# A helical minibinder against rice cysteine proteinase inhibitor 1

The starting design was a helical minibinder of 85 residues that could not be placed with confidence on its target, the cystatin domain of cysteine proteinase inhibitor 1 from rice (Oryza sativa subsp. japonica). All structures and effects on binding described here were computed, not measured.

Target sequence: GGVEPVGNENDLHLVDLARFAVTEHNKKANSLLEFEKLVSVKQQVVAGTLYYFTIEVKEGDAKKLYEAKVWEKPWMDFKELQEFKPVD

Starting design: DNALEARLEGMTPQEFLQSLVNILKEVLRLWKIDPKSVEFKRAFSEGETHQRVAKKFLAKDPGDAELRELYRDGGALLARLKAAQ

In silico complex, binder last:
């Protein structure tokens, strides 16, 4: 299906998934990004939910925006970071 | 049940996929709150109806890999929760 806006960037579960994305990226990239804010979220129905987050992070003294794709299947207690890239 | 099933069968495949995701989330949420509640039992029954309709959609489009995976996951979830009762 199509990608739909979610509209609730203050949802604690969505914020936790966005934090997970930053943490997973840091592990994979040996990076020290600090989660600052979930800026926006869109979702796509798949075999589960595919979230498209825009996340504000802090890298050193600079604030930067990243896009992350996270696949979640709550009934399996499963989540996976599929993409993490800077917004230009 | 007949009314729900007819409504689900009238959906587009995309609308149905969304409905199936939503009911599986709701079943899990209510199970965690109180699996003996009327609300959970109703949601579980609706989940079972969704599973029957999913099978019908898959019969019409056997190549729908997303629905097939969700159907498999949904079946496993419902069976696991029923066994835990």

Each mutant was built on the best design so far and compared with it, and all substitutions were in the binder.

## Helix 4 beside the target's Val46

Glu66→Asp was predicted to be advantageous. The binder now took up a defined position, with Asp66 on helix 4 resting against target Val46. Aspartate keeps the charge of glutamate with one methylene fewer, so the shorter reach may have suited this spot, although there was no reliable earlier pose for comparison. Asp66 was carried forward.

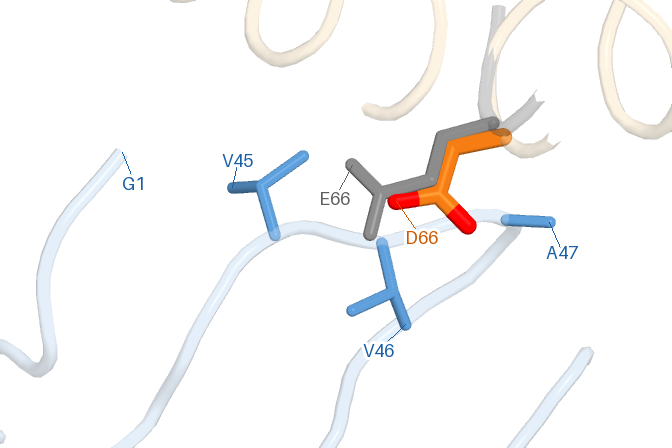
Glu66→Asp, with the old side chain in gray, the new one in orange, and target Gly1, Val45, Val46 and Ala47 in blue. Each close-up shows one of several predicted models, with close polar atoms joined by dashes; the text counts only contacts that most of the models share.

## Helices 2 and 4 around the target's Gly48 and Trp75

With Val21→Gln, predicted affinity fell. Valine had lain against target Gly48 and Trp75; glutamine kept those contacts and added hydrogen bonds to the Gly48 backbone and target Thr49. Binder Lys32 gained a salt bridge to target Asp77, but binder Gln14, Gln18 and Lys25 lost their packing against target Gly1, Val45 and Trp75, respectively. Those losses may have outweighed the new bonds.

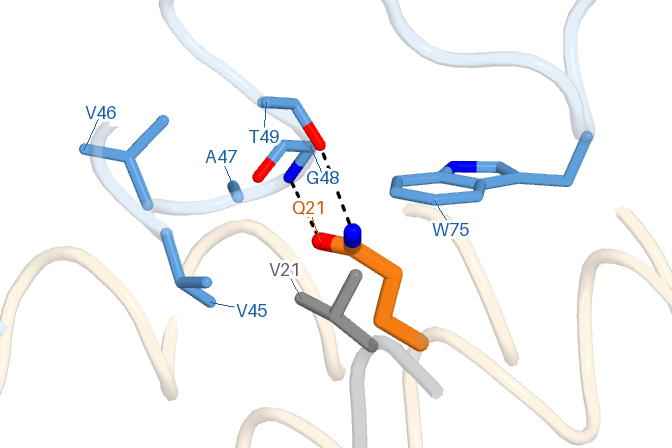
Val21→Gln beside target Gly48, Thr49 and Trp75.

Leu17→Phe was predicted to be severely damaging. Leucine had nestled against target Val45 and Val46, whereas the mutant had no dependable placement at all. The larger, rigid ring probably could not fit where the aliphatic side chain had.

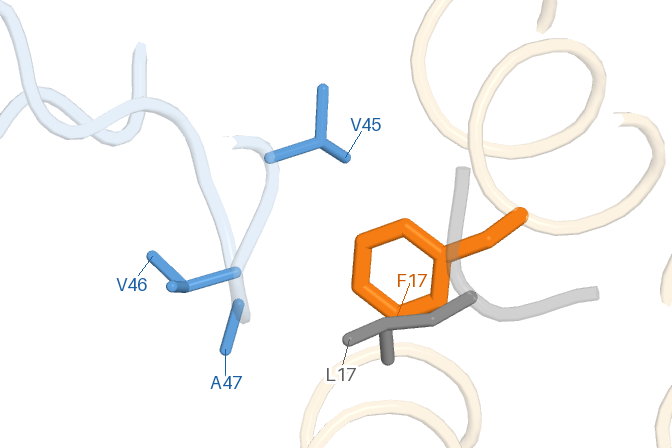
Leu17→Phe with target Val45, Val46 and Ala47.

Asp73→Glu gave a poorer predicted binder. The aspartate had formed a salt bridge with target Lys73, hydrogen-bonded to target Trp75, and leaned on that ring and the adjacent Met76. With glutamate the whole pose became uncertain, leaving no contacts from which to read a cause.

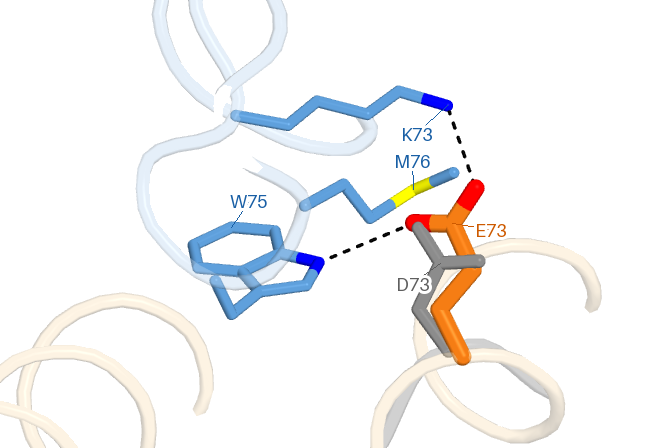
Binder Asp73→Glu near target Lys73, Trp75 and Met76.

The combination Val21→Gln/Asp73→Glu was predicted to be neutral, although each substitution had been unfavorable alone. Gln21 bonded to the backbone of target Gly48, and Glu73 preserved the aspartate's links to target Lys73 and Trp75. The effects evidently did not add, perhaps because both positions touched the same tryptophan. The design with Asp66 alone remained the best so far.

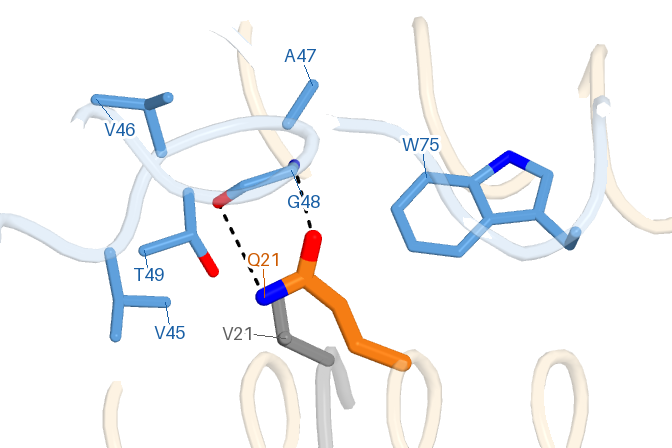
Val21→Gln among target residues including Ala47, Gly48 and Trp75.

Val21→Leu left predicted binding about the same. Leucine retained valine's contacts with target Gly48 and Trp75 and also reached target Val45, while binder Leu24 and Lys25 came away from the tryptophan. The extra bulk seemed to trade packing in one place for packing in another.

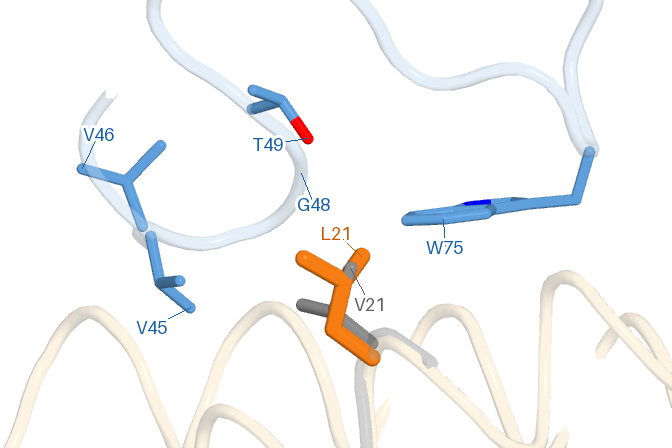
Val21→Leu with target Val45, Gly48 and Trp75.

For Val21→Gln/Lys25→Ala, predicted binding was slightly weaker. Gln21 again hydrogen-bonded to target Gly48 and Thr49, and Ala25 touched target Pro74 where lysine had touched Trp75. On helix 4, Glu69 lost contact with target Trp71 and Leu70 with target Ala47, which may have offset the gains on helix 2.

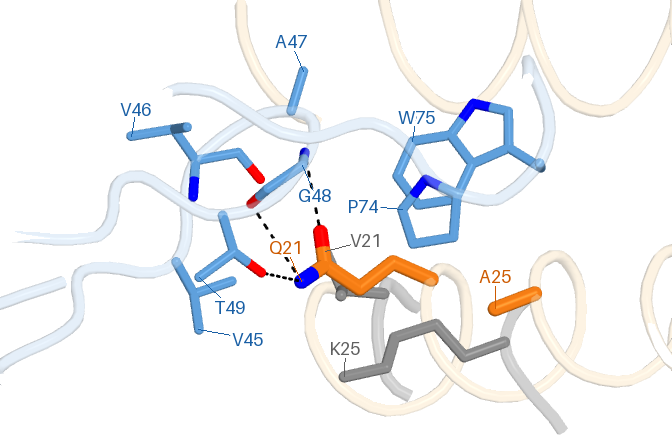
Val21→Gln/Lys25→Ala alongside target Gly48, Thr49, Pro74 and Trp75.

Lys25→Ala/Asp73→Glu was predicted to be tolerated, with no net gain. Position 25 again exchanged target Trp75 for Pro74, and Glu73 held the salt bridge to target Lys73. New polar links from binder Gln14 to the target's Val45 backbone and from binder Lys32 to target Asp77 may have balanced the packing lost by binder Glu69, Leu70 and Leu77.

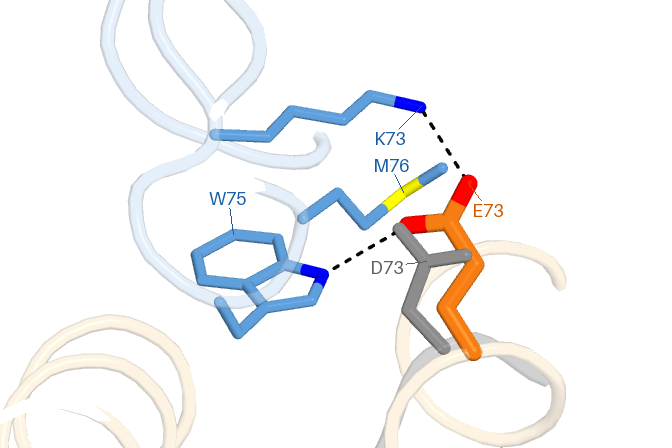
Binder Asp73→Glu shown with target Lys73, Trp75 and Met76.

Predicted affinity hardly moved with Lys25→Ala/Leu70→Val. Valine touched target Ala47 and Trp75 just as leucine had, and Ala25 lay against target Pro74. Binder Gln14 and Val21 picked up contacts with target Val45, while helix 4 gave up some packing and the salt bridge from its Asp73 to target Lys73. None of these Ala25 mutants was carried forward.

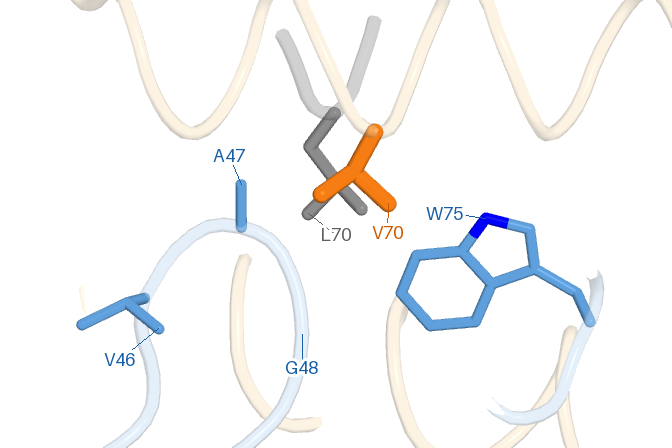
Leu70→Val next to target Val46, Ala47, Gly48 and Trp75.

## The rim near the target's N-terminus

Gln14→Val was predicted to be neutral. Glutamine had rested on target Gly1 and hydrogen-bonded to its backbone, whereas valine only grazed target Val45. A bond to a chain end, which is usually mobile and well hydrated, was probably worth little.

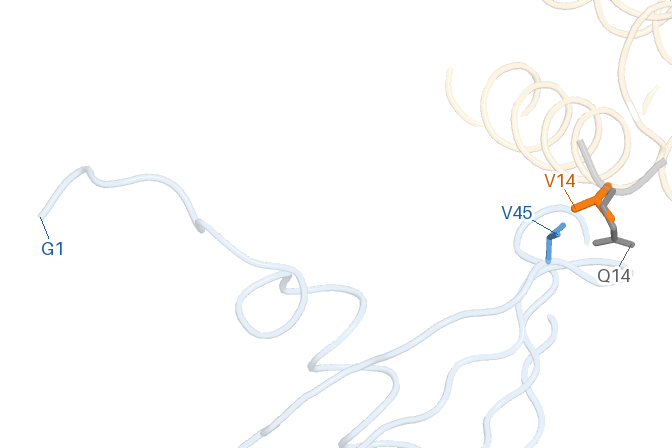
Gln14→Val with target Gly1 and Val45.

## Both helices against the target's Ala47 and Trp75 loops

Predicted affinity rose with Val21→Gln/Leu70→Val, which became the best design so far. Gln21 added its hydrogen bond to the backbone of target Gly48, and Val70 kept leucine's contacts with target Ala47 and Trp75. Binder Asp66 now bonded to the Ala47 backbone, while binder Lys25 met target Pro74 and binder Lys32 paired with target Asp77. Some packing was lost at binder Gln14, Leu17 and Gln18.

Since Gln21 alone had been unfavorable, Val70 made the difference in its presence, yet Val70 had brought no gain alongside Ala25. One reading is that the smaller residue on helix 4 let the target's Ala47 loop settle between Gln21 and Asp66.

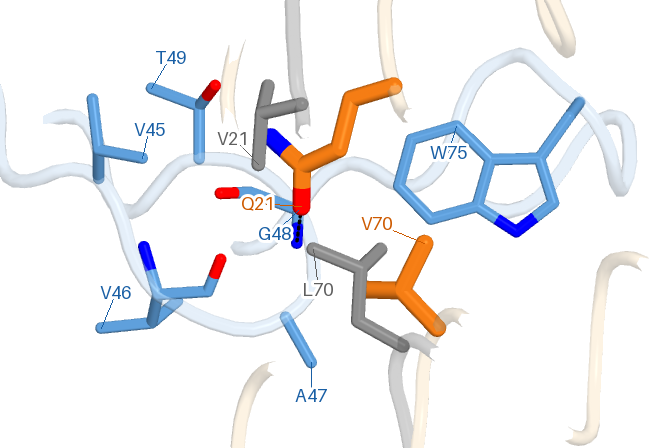
Val21→Gln/Leu70→Val around target Val46, Ala47, Gly48 and Trp75.

On this new background, Asp73→Glu was predicted to be beneficial, and it too was carried forward. Glutamate kept the salt bridge to target Lys73, the hydrogen bond to target Trp75 and the contact with target Met76, but its longer chain lay along the lysine instead of the tryptophan. The same substitution had unsettled the design carrying Val21 and Leu70, so the added reach apparently helped only with suitable neighbors.

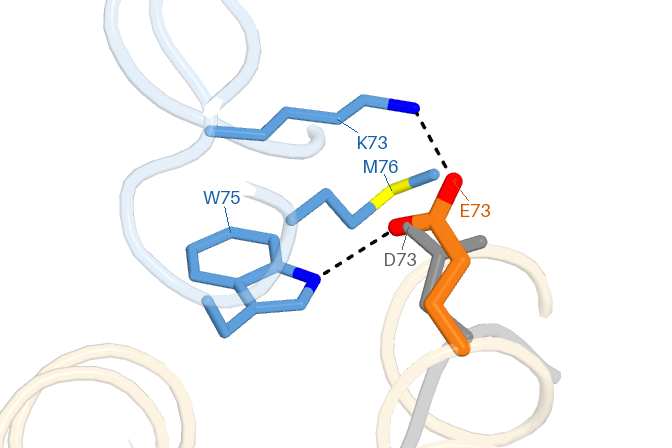
Binder Asp73→Glu beside target Lys73, Trp75 and Met76.

Gln21→Ser weakened predicted binding. Serine still touched target Trp75 but lost both the packing and the hydrogen bond at target Gly48, and binder Asp66 let go of target Ala47. Serine was probably too short to hold this loop, and new contacts from binder Gln14 and Gln18 to target Val45 did not appear to compensate.

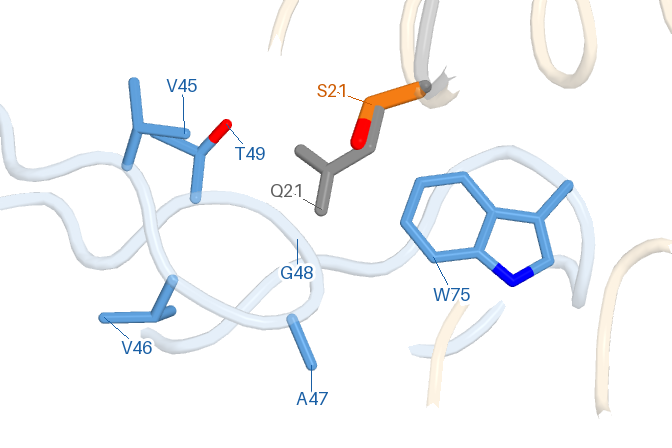
Gln21→Ser with target Ala47, Gly48 and Trp75.

Gln21→Asn/Asp66→Asn made neither a better nor a poorer predicted binder, and was not kept. Asn21 hydrogen-bonded to the target backbone at Val46 as well as Gly48, and Asn66 preserved aspartate's bond to the backbone of target Ala47. This suggested that backbone hydrogen bonding mattered more than the exact amide length at position 21 or the charge at position 66.

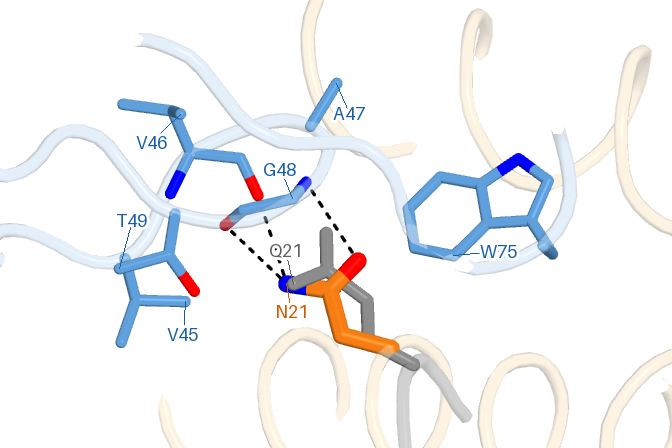
Gln21→Asn near target Val46, Gly48 and Trp75.

## Along helix 2 toward the target's Pro74 and Asp77

Lys25→Ala/Val70→Ala was predicted to be deleterious. Ala25 kept lysine's contact with target Pro74, but Ala70 on helix 4 only brushed target Ala47 and no longer reached Trp75. Lost hydrophobic packing at position 70 seemed the likelier cause, although neither substitution was tested alone.

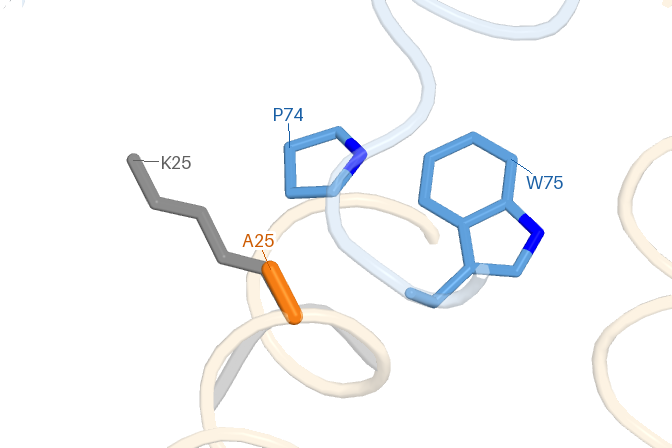
Lys25→Ala beside target Pro74 and Trp75.

With Gln18→Ser/Lys25→Val, predicted affinity fell. Position 18 made only glancing contact with target Val45 before and after, and Val25 met target Pro74 as lysine had, so the contacts did not explain the result. Both new residues favor helices less than those they replaced, which may have mattered.

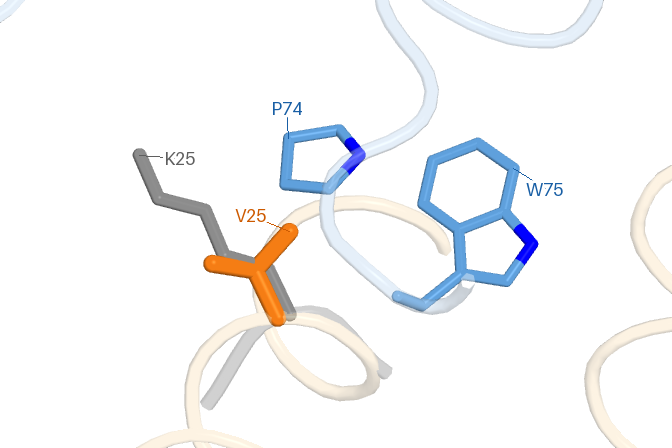
Lys25→Val with target Pro74 and Trp75.

Gln21→Ile/Lys32→Asn was a far poorer predicted binder. Isoleucine stayed against target Gly48 and Trp75, but its side chain could not hydrogen-bond to the backbone. Asn32 lost the salt bridge to target Asp77 and found no lasting partner. Polar links to both target loops thus disappeared together, and the cost could not be divided between the substitutions.

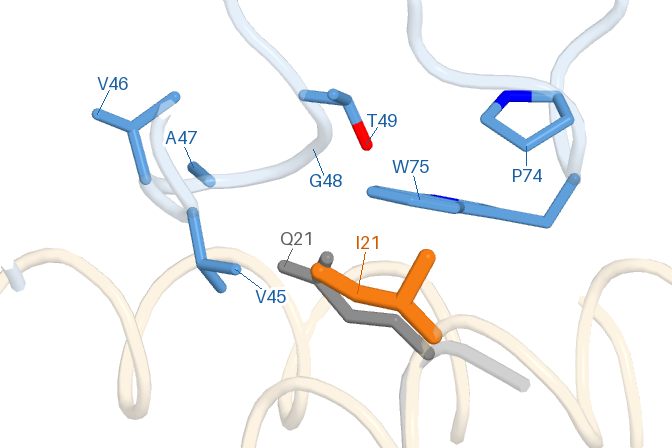
Gln21→Ile among target residues including Gly48, Pro74 and Trp75.

## The interface as a whole

The best design overall carried Val21→Gln/Glu66→Asp/Leu70→Val/Asp73→Glu. It was a far better predicted binder than the start, with a confidently modelled interface.

Final design: DNALEARLEGMTPQEFLQSLQNILKEVLRLWKIDPKSVEFKRAFSEGETHQRVAKKFLAKDPGDADLREVYREGGALLARLKAAQ

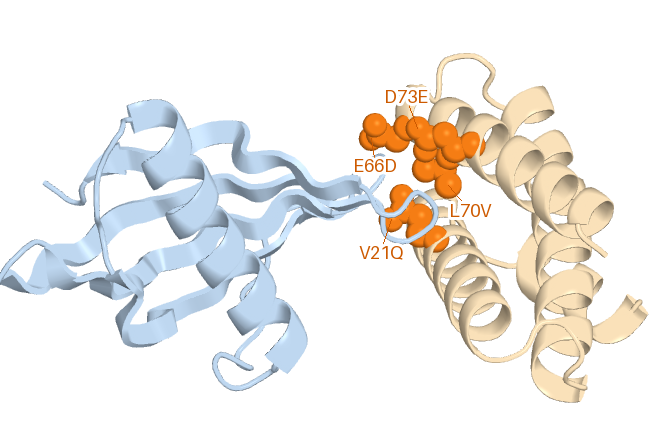
The final complex, with the target in pale blue, the binder in pale orange and the side chains that differ from the start as orange spheres.

The predictions favored a binder that surrounded target Trp75 and hydrogen-bonded to the target backbone at Ala47 and Gly48. Binder Gln21, Leu24, Leu28 and Val70 enclosed the tryptophan, while binder Leu17 covered target Val45. For the backbone bonds, the preference was for an amide at binder position 21, paired with valine at 70, and a short polar side chain at 66, either aspartate or, alongside Asn21, asparagine.

Around that core, the favored design matched the target's charges: binder Glu69 and Glu73 faced target Lys73, and binder Lys32 faced target Asp77. Binder position 14 appeared permissive.

The predictions argued against phenylalanine at binder position 17 and serine at 21. On the less direct evidence of paired substitutions, they also disfavored alanine at 70, serine at 18 with valine at 25, and giving up the amide at 21 together with the positive charge at 32. Above all, they favored choosing positions 21, 70 and 73 as a set, since Gln21 and Glu73 raised predicted affinity only in designs that also carried Val70.